Biochemist: The target is an anti-sigma factor antagonist from Cyanophyceae, possibly one domain of it, and the binder is an 82-residue minibinder.
Target: MTLTLEHQVILFQPQGRIDLEGGIALSEQMAQVTPQNHQLWIIDLTQVDFMDSSGLVSLVTGLKSARQSGCRLVLCGVQPPVRLVLELTHLDSVFEIFSCYEDIL
Starting binder: SKKELKKRLKKEIKKNMKESLKEVKELLKKGDKDKKFTVIVFKETEDGDLALIPATVVKAKDLEEVFKELNENIYNLVIIPN

Predicted complex (target, then binder):
Amino acid sequence: MTLTLEHQVILFQPQGRIDLEGGIALSEQMAQVTPQNHQLWIIDLTQVDFMDSSGLVSLVTGLKSARQSGCRLVLCGVQPPVRLVLELTHLDSVFEIFSCYEDIL
Amino acid sequence: SKKELKKRLKKEIKKNMKESLKEVKELLKKGDKDKKFTVIVFKETEDGDLALIPATVVKAKDLEEVFKELNENIYNLVIIPN
Repeated sequence: MTLTLEHQVILFQPQGRIDLEGGIALSEQMAQVTPQNHQLWIIDLTQVDFMDSSGLVSLVTGLKSARQSGCRLVLCGVQPPVRLVLELTHLDSVFEIFSCYEDIL
Repeated sequence: SKKELKKRLKKEIKKNMKESLKEVKELLKKGDKDKKFTVIVFKETEDGDLALIPATVVKAKDLEEVFKELNENIYNLVIIPN
């Protein structure tokens, strides 16, 4: 007997600043999705031009929640200001990061 | 308001810390002492902002010592299994 599992891809496309307010908004969007094992969660940061420590809390909390639920969370489209923040905090080696959405699938 | 948003963020951080500690305790009971975790520490500054200490990788057997060393200054500890 062969079981076929179909992956569900969930895309989040925040814009502007992932700071205190932007991070909480992103967390609320992620909380609206019922996690299911083997889901792929993509946070597309192409339109994000700022991130600080408060925004990072939301991002890391989302990563922890996804992994606890058996979901894979990835980032893509990381712009230079955000990339610097991720590198300075060593989170660039914690998150799975792709250049663009198409490289993930 | 920004004060209410900070309060919500701190509450979520505290919840994550409690969950992480429970996970570590359960792993130590099972004897999986070499399981690796990425530890991310968020500390609250005097201004109510959060400062992040760069992520480190720690084995489960070493996490109790990490908690003891950081306990007095830890406002948030996120532990992510590798």
The structures and binding effects discussed here all come from computation; none was measured. The first substitution is Thr56Met, on the binder's third strand. What does Thr56 touch, and what does methionine change?

Structural biologist: Thr56 has no lasting contact with the target. The design is predicted to bind about as tightly as the template, so the starting binder stays the template. Met56 finds no partner either, and nearby Pro54 loses its packing on the target's Thr89. A position facing no target residue probably has little to gain from a larger side chain.

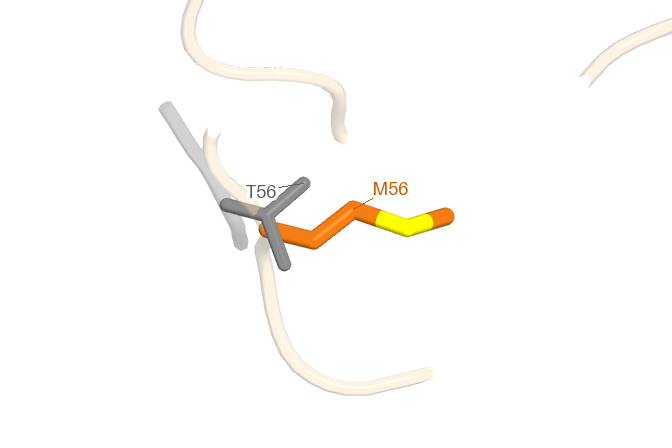
Close-up of the binder's Thr56Met, with the old side chain in gray and the new one in orange; no target residue (blue) is close enough to be drawn. The close-ups each come from a single predicted structure, whose polar contacts are dashed; a bond that most other predictions lack is treated as absent in the text.

Biochemist: Next, Glu23Arg on helix 1 is paired with Ile80Lys on strand 4. What were those two residues doing?

Structural biologist: Glu23 only grazes the target's Lys64 and Gln68. Ile80 is buried against Val60, Leu63, Lys64 and Arg67 of the target. This design is expected to be a far weaker binder, and the template is unchanged. The model doesn't settle on a placement, so there are no new contacts to read. Both substitutions bring positive charge towards a target surface that already has Lys64 and Arg67, which may be the problem, but the pair can't be separated.

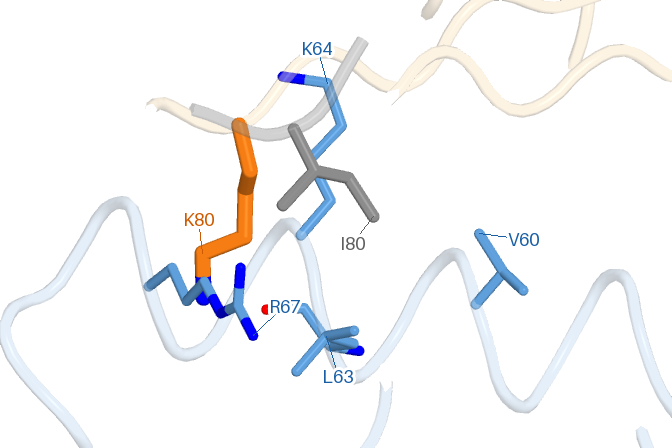
Close-up of the binder's Ile80Lys, laid onto the earlier design's pose, with the target's Val60, Leu63, Lys64 and Arg67.

Biochemist: Glu12Met swaps a charged side chain for a greasy one in the middle of helix 1. What does Glu12 contact?

Structural biologist: It packs on the target's Thr61. With methionine, the design is predicted to bind more tightly, and it becomes the template. Met12 still packs on Thr61, and the binder's Arg8 now also packs on the target's Ile24. A likely reason is that an uncharged, flexible side chain suits this packing spot better than a carboxylate with no positive partner.

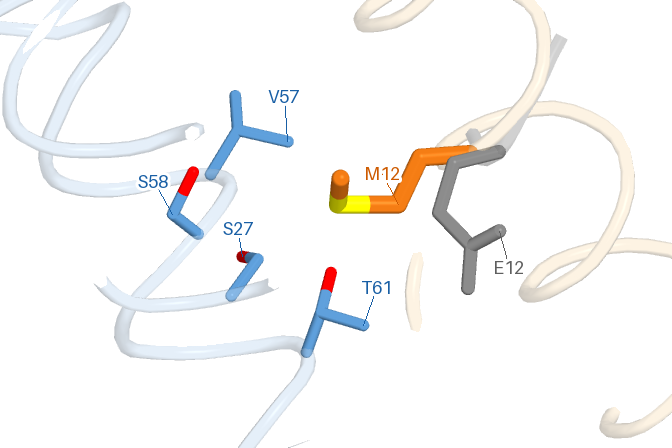
Close-up of the binder's Glu12Met, with the target's Ser27, Val57, Ser58 and Thr61.

Biochemist: Then Leu9Val, also on helix 1, trims a hydrophobic residue. What is at stake?

Structural biologist: Leu9 packs on the target's Leu20, Ser54 and Val57. The design comes out level with the template in predicted binding, so Leu9 stays. Val9 keeps Leu20 and Val57 and exchanges Ser54 for Ile24, while the binder's Ile80 loses its contact with Val60. Valine is smaller but still hydrophobic, which may be why so little changes.

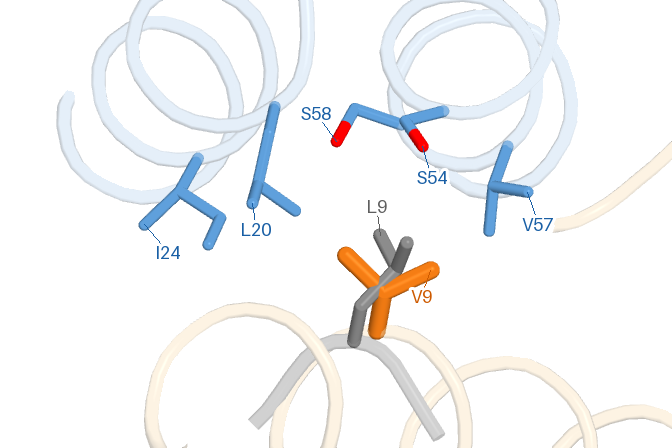
Close-up of the binder's Leu9Val, with the target's Leu20, Ile24, Ser54, Val57 and Ser58.

Biochemist: The next design combines Met12Leu with Glu23Lys, both on helix 1. How do they fare?

Structural biologist: Met12 packs on the target's Thr61, and Glu23 grazes Lys64 and Gln68. Together the substitutions are expected to give a weaker binder, so the template keeps Met12 and Glu23. Leu12 still reaches Thr61, but Lys23 has no steady contact. Placing a positive charge near the target's Lys64 is a plausible cost, though the leucine could share the blame.

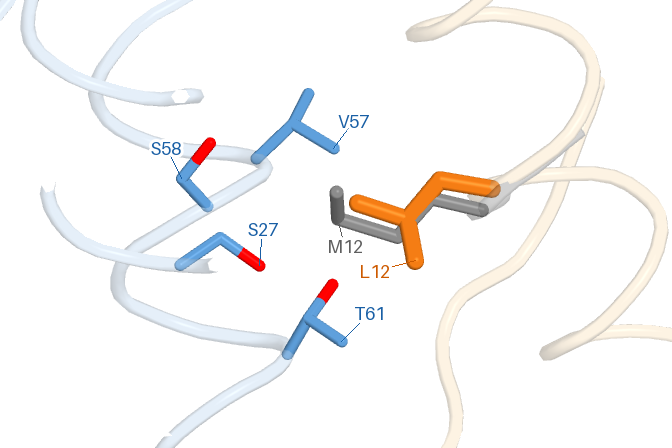
Close-up of the binder's Met12Leu, with the target's Ser27, Val57, Ser58 and Thr61.

Biochemist: What about Glu19Tyr, on the same helix?

Structural biologist: Glu19 lies at the edge of the contact, just brushing the target's Lys64 and Gln68. Even so, the tyrosine design is predicted to bind far more weakly, and Glu19 is retained. The model gives no dependable placement, so Tyr19 has no contacts to describe. Tyrosine is bulkier and lacks the negative charge that suits a neighbouring lysine; either could matter.

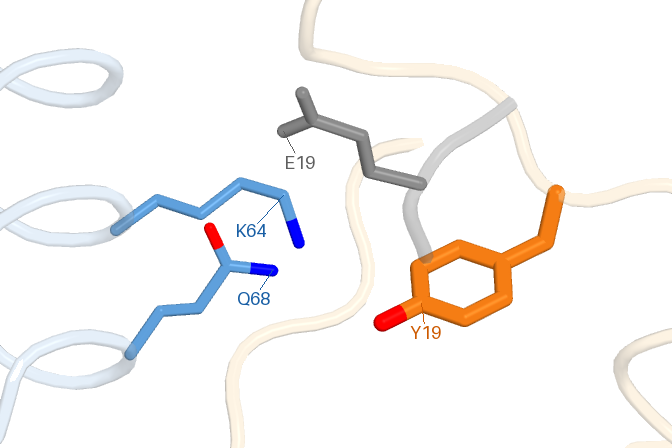
Close-up of the binder's Glu19Tyr, laid onto the earlier design's pose, with the target's Lys64 and Gln68.

Biochemist: Glu23Ala comes together with Ile40Tyr, the latter on strand 1. What does Ile40 contribute?

Structural biologist: Ile40 packs on the target's Val60 and Leu91, while Glu23 grazes Lys64 and Gln68. A much weaker binder is expected, and the template stands. Again the predicted placement is too uncertain to interpret. Tyrosine may be too large and polar for a spot filled by isoleucine, but the loss of Glu23's charge came with it.

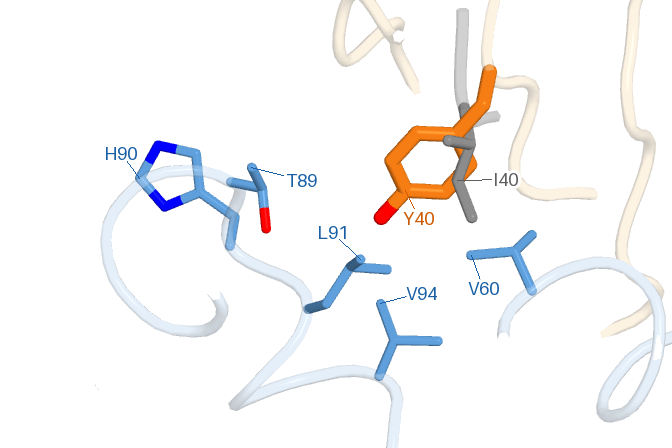
Close-up of the binder's Ile40Tyr, with the target's Val60, Thr89, His90, Leu91 and Val94.

Biochemist: Ser20Arg puts a long, charged side chain on helix 1. What does the serine do?

Structural biologist: Ser20 hydrogen-bonds to the target's Lys64. The arginine design is predicted to bind more weakly than the template, which keeps Ser20. Arg20 loses that bond and sits close to Lys64, so repulsion between like charges is the likely reason.

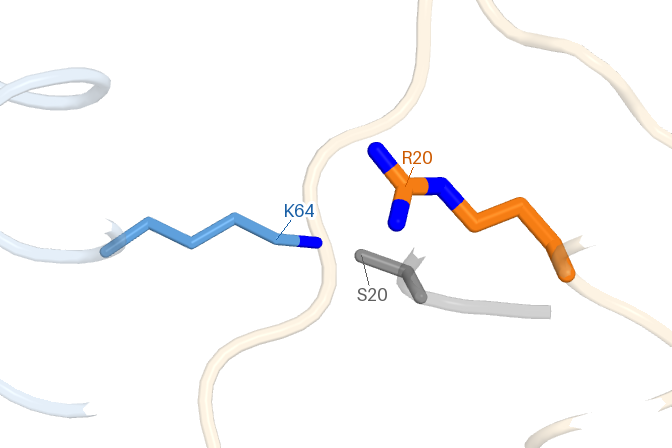
Close-up of the binder's Ser20Arg, with the old binder laid onto the new pose and the target's Lys64.

Biochemist: Does Ser20Arg behave differently when Pro81Lys, at the end of strand 4, is added?

Structural biologist: Pro81 makes a hydrogen bond to the target's Arg67 through its backbone. The pair is predicted to bind about as tightly as the template, so neither substitution is kept. Lys81 preserves the backbone bond, and Arg20 no longer has a steady contact with the target. Several other contacts disappear, including Asn16's hydrogen bond to Thr61. The contacts don't explain why this pair avoids the loss expected for Ser20Arg alone.

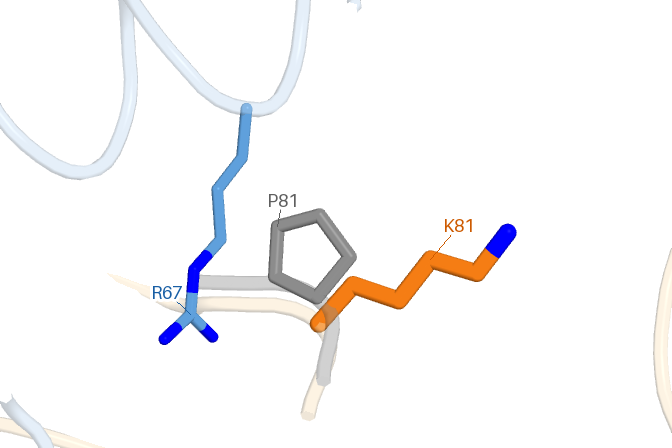
Close-up of the binder's Pro81Lys, with the target's Arg67.

Biochemist: Now Leu52Lys on strand 2 is combined with Ile80Phe on strand 4. What do the original residues hold?

Structural biologist: Leu52 packs on the target's Thr89, and Ile80 on Val60, Leu63 and Arg67. The design is expected to be a weaker binder, leaving the template as it was. Lys52 still packs on Thr89, but Phe80 touches only Lys64. The larger, rigid ring may fit the pocket around residue 80 poorly, though Leu52Lys may also contribute.

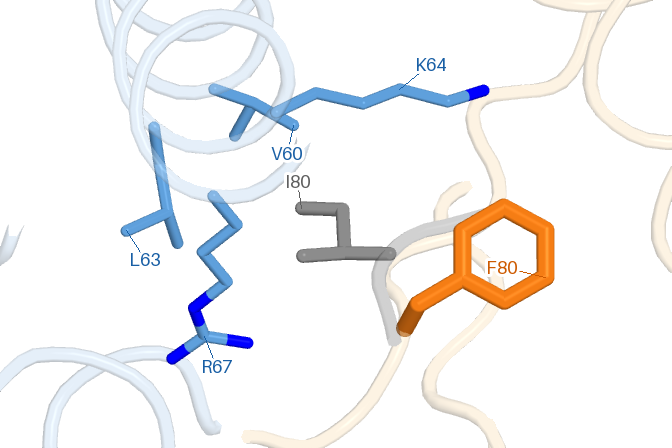
Close-up of the binder's Ile80Phe, with the target's Val60, Leu63, Lys64 and Arg67.

Biochemist: Leu5Phe, near the start of helix 1, is joined by Ile40Val. One residue grows and the other shrinks; what follows?

Structural biologist: Leu5 packs on the target's Leu20, Glu21 and Ile24, and Ile40 on Val60 and Leu91. Predicted binding is essentially unchanged, so the template keeps both. Phe5 holds all three contacts, whereas Val40 keeps Val60 and loses Leu91. Both replacements remain hydrophobic, which probably limits the effect.

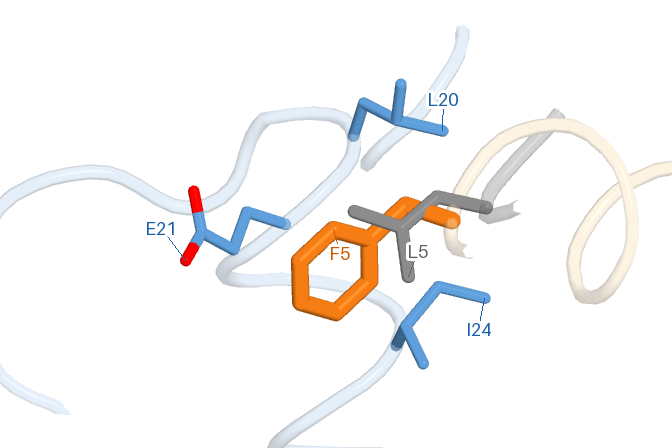
Close-up of the binder's Leu5Phe, with the target's Leu20, Glu21 and Ile24.

Biochemist: Glu19Arg is paired with Ala55Asn, in the loop after strand 2. What does Ala55 offer?

Structural biologist: Its backbone hydrogen-bonds to the backbone of the target's Thr89; Glu19 grazes Lys64 and Gln68. The design is predicted to bind far more weakly, and the template is unchanged. Asn55 now reaches Thr89's backbone with its side chain, and Arg19 only skims Ser65 and Gln68. Reversing the charge near Lys64 is a reasonable suspect, since Glu19Tyr, which also removes the negative charge, did badly alone. Asn55's share is unknown.

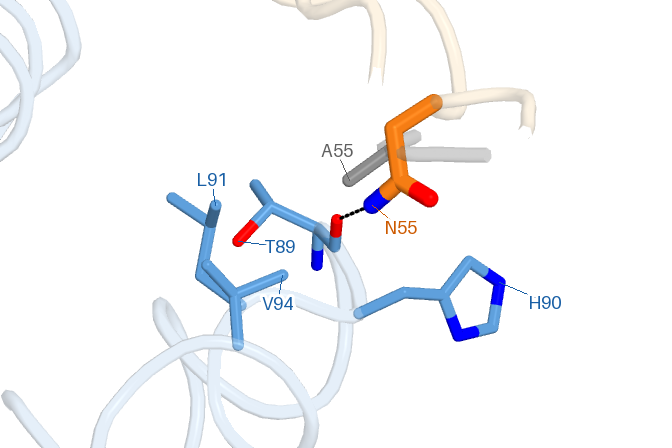
Close-up of the binder's Ala55Asn, with the target's Thr89, His90, Leu91 and Val94.

Biochemist: Ala51Val, on strand 2, comes with Ala55Ser. What do these small residues touch?

Structural biologist: Ala51 just grazes the target's Ser53, and Ala55 has its backbone bond to Thr89. This pair is expected to be a stronger binder, and both substitutions enter the template. Val51 still only grazes Ser53. Ser55 packs on Thr89 in place of the backbone bond, and the binder's Ile40 gains contact with Thr89 too. A small polar side chain seems to suit this spot, but the gain can't be divided between the two.

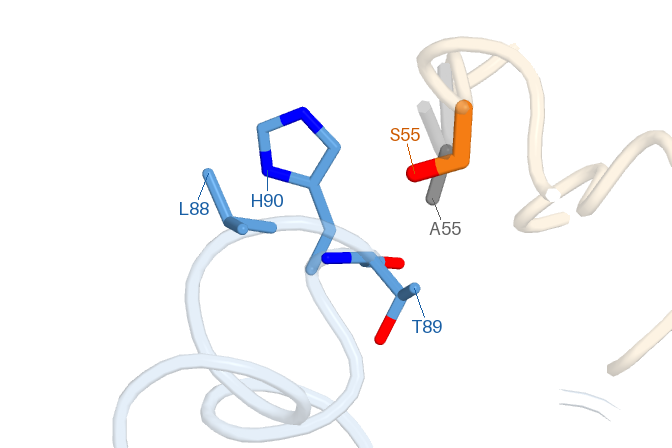
Close-up of the binder's Ala55Ser, with the old binder laid onto the new pose and the target's Leu88, Thr89 and His90.

Biochemist: Met17Gln on helix 1 is combined with Ile40Leu on strand 1. Which contacts are involved?

Structural biologist: Met17 has no steady target contact, while Ile40 packs on the target's Leu56, Thr89 and Leu91. The design is predicted to bind more tightly and becomes the template. Gln17 still touches nothing on the target, and Leu40 keeps Thr89 and Leu91 but drops Leu56. The contacts don't account for the gain, and neither substitution can claim it alone.

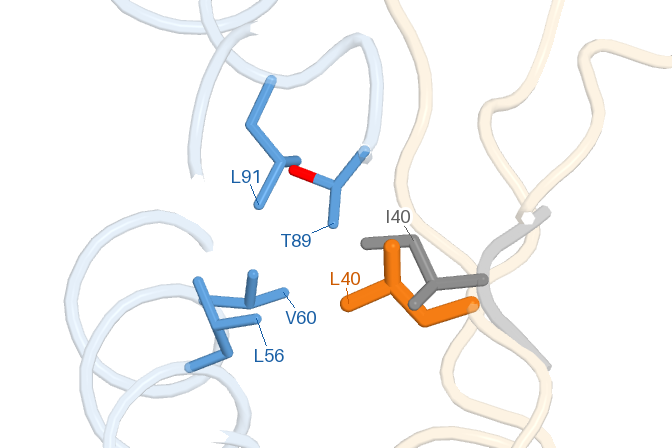
Close-up of the binder's Ile40Leu, with the target's Leu56, Val60, Thr89 and Leu91.

Biochemist: Leu5Val now appears with Ile80Lys. What does each side chain give up?

Structural biologist: Leu5 packs on the target's Leu20, Glu21 and Ile24; Ile80 on Val60, Leu63, Lys64 and Val94. A far weaker binder is expected, so neither is carried forward. Val5 loses Glu21. Lys80 loses all the side-chain packing, leaving a backbone hydrogen bond to Arg67. A charged side chain in a largely hydrophobic pocket beside Lys64 is the likelier culprit, though Leu5Val is not excluded.

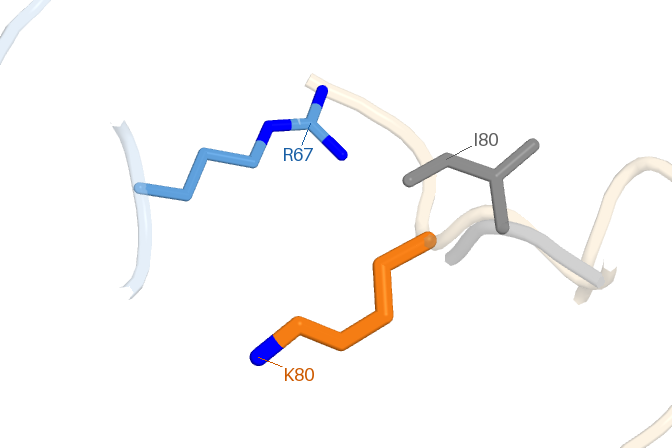
Close-up of the binder's Ile80Lys, with the old binder laid onto the new pose and the target's Arg67.

Biochemist: And Leu28Ile, on helix 1, with Leu52Pro on strand 2?

Structural biologist: Leu28 has no steady target contact. Leu52 packs on the target's Thr89 and hydrogen-bonds to Ser53 through its backbone. The design is predicted to bind more weakly, and the template keeps both leucines. Pro52 packs on Ser53 and Thr89, but the backbone bond is gone. Proline's restricted backbone is a plausible reason, with Leu28Ile's effect unresolved.

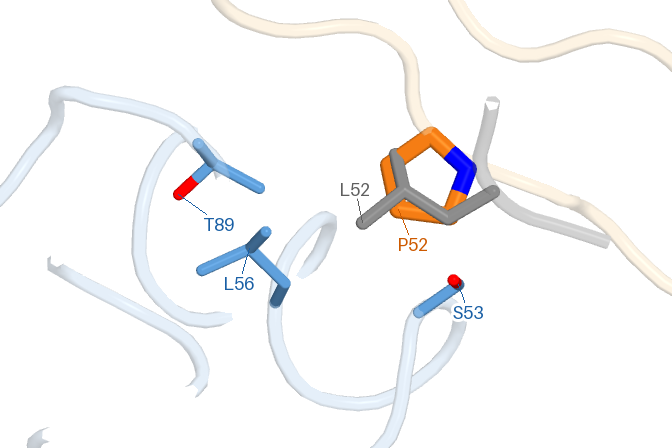
Close-up of the binder's Leu52Pro, with the target's Ser53, Leu56 and Thr89.

Biochemist: Which design stands as the best overall?

Structural biologist: The template carrying Glu12Met, Met17Gln, Ile40Leu, Ala51Val and Ala55Ser. It is predicted to bind far more tightly than the starting binder.
Best binder: SKKELKKRLKKMIKKNQKESLKEVKELLKKGDKDKKFTVLVFKETEDGDLVLIPSTVVKAKDLEEVFKELNENIYNLVIIPN

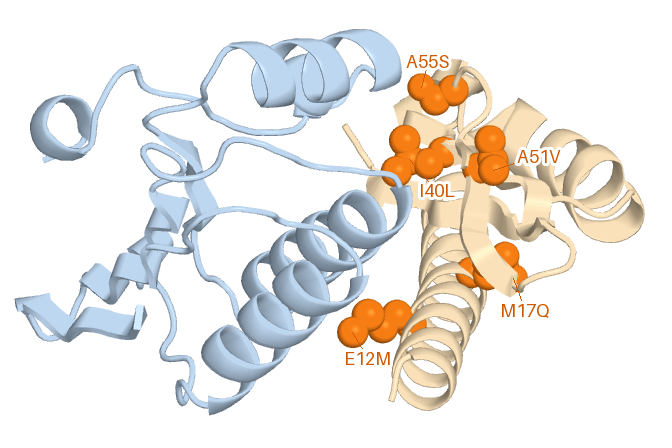
The whole final complex, with the target in pale blue, the binder in pale orange and the side chains that differ from the start as orange spheres.

Biochemist: What, then, does this target want from a binder?

Structural biologist: The predictions favor a hydrophobic helix face: Leu5, Leu9 and Ile13 pack around the target's Leu20, Ile24 and Val57. Positions 5 and 9 seem to tolerate some change in hydrophobic size. Arg8 forms a salt bridge with the target's Glu28, though no substitution tests it. At position 12, methionine is favored over glutamate.

Near the target's Lys64, keep Glu19 and Ser20, and avoid adding positive charge. Glu23 is probably worth keeping too, although it was only ever changed alongside another residue.

On the strands, position 80 wants a medium-sized hydrophobic residue such as isoleucine; lysine and phenylalanine both appear in weaker designs, always with a partner change. Position 40 favors an aliphatic side chain, with leucine in the best design. Leucine at 52 combines packing with a backbone bond, so proline is a risk there. Serine at 55 suits the contact with Thr89, but its separate benefit remains unproven.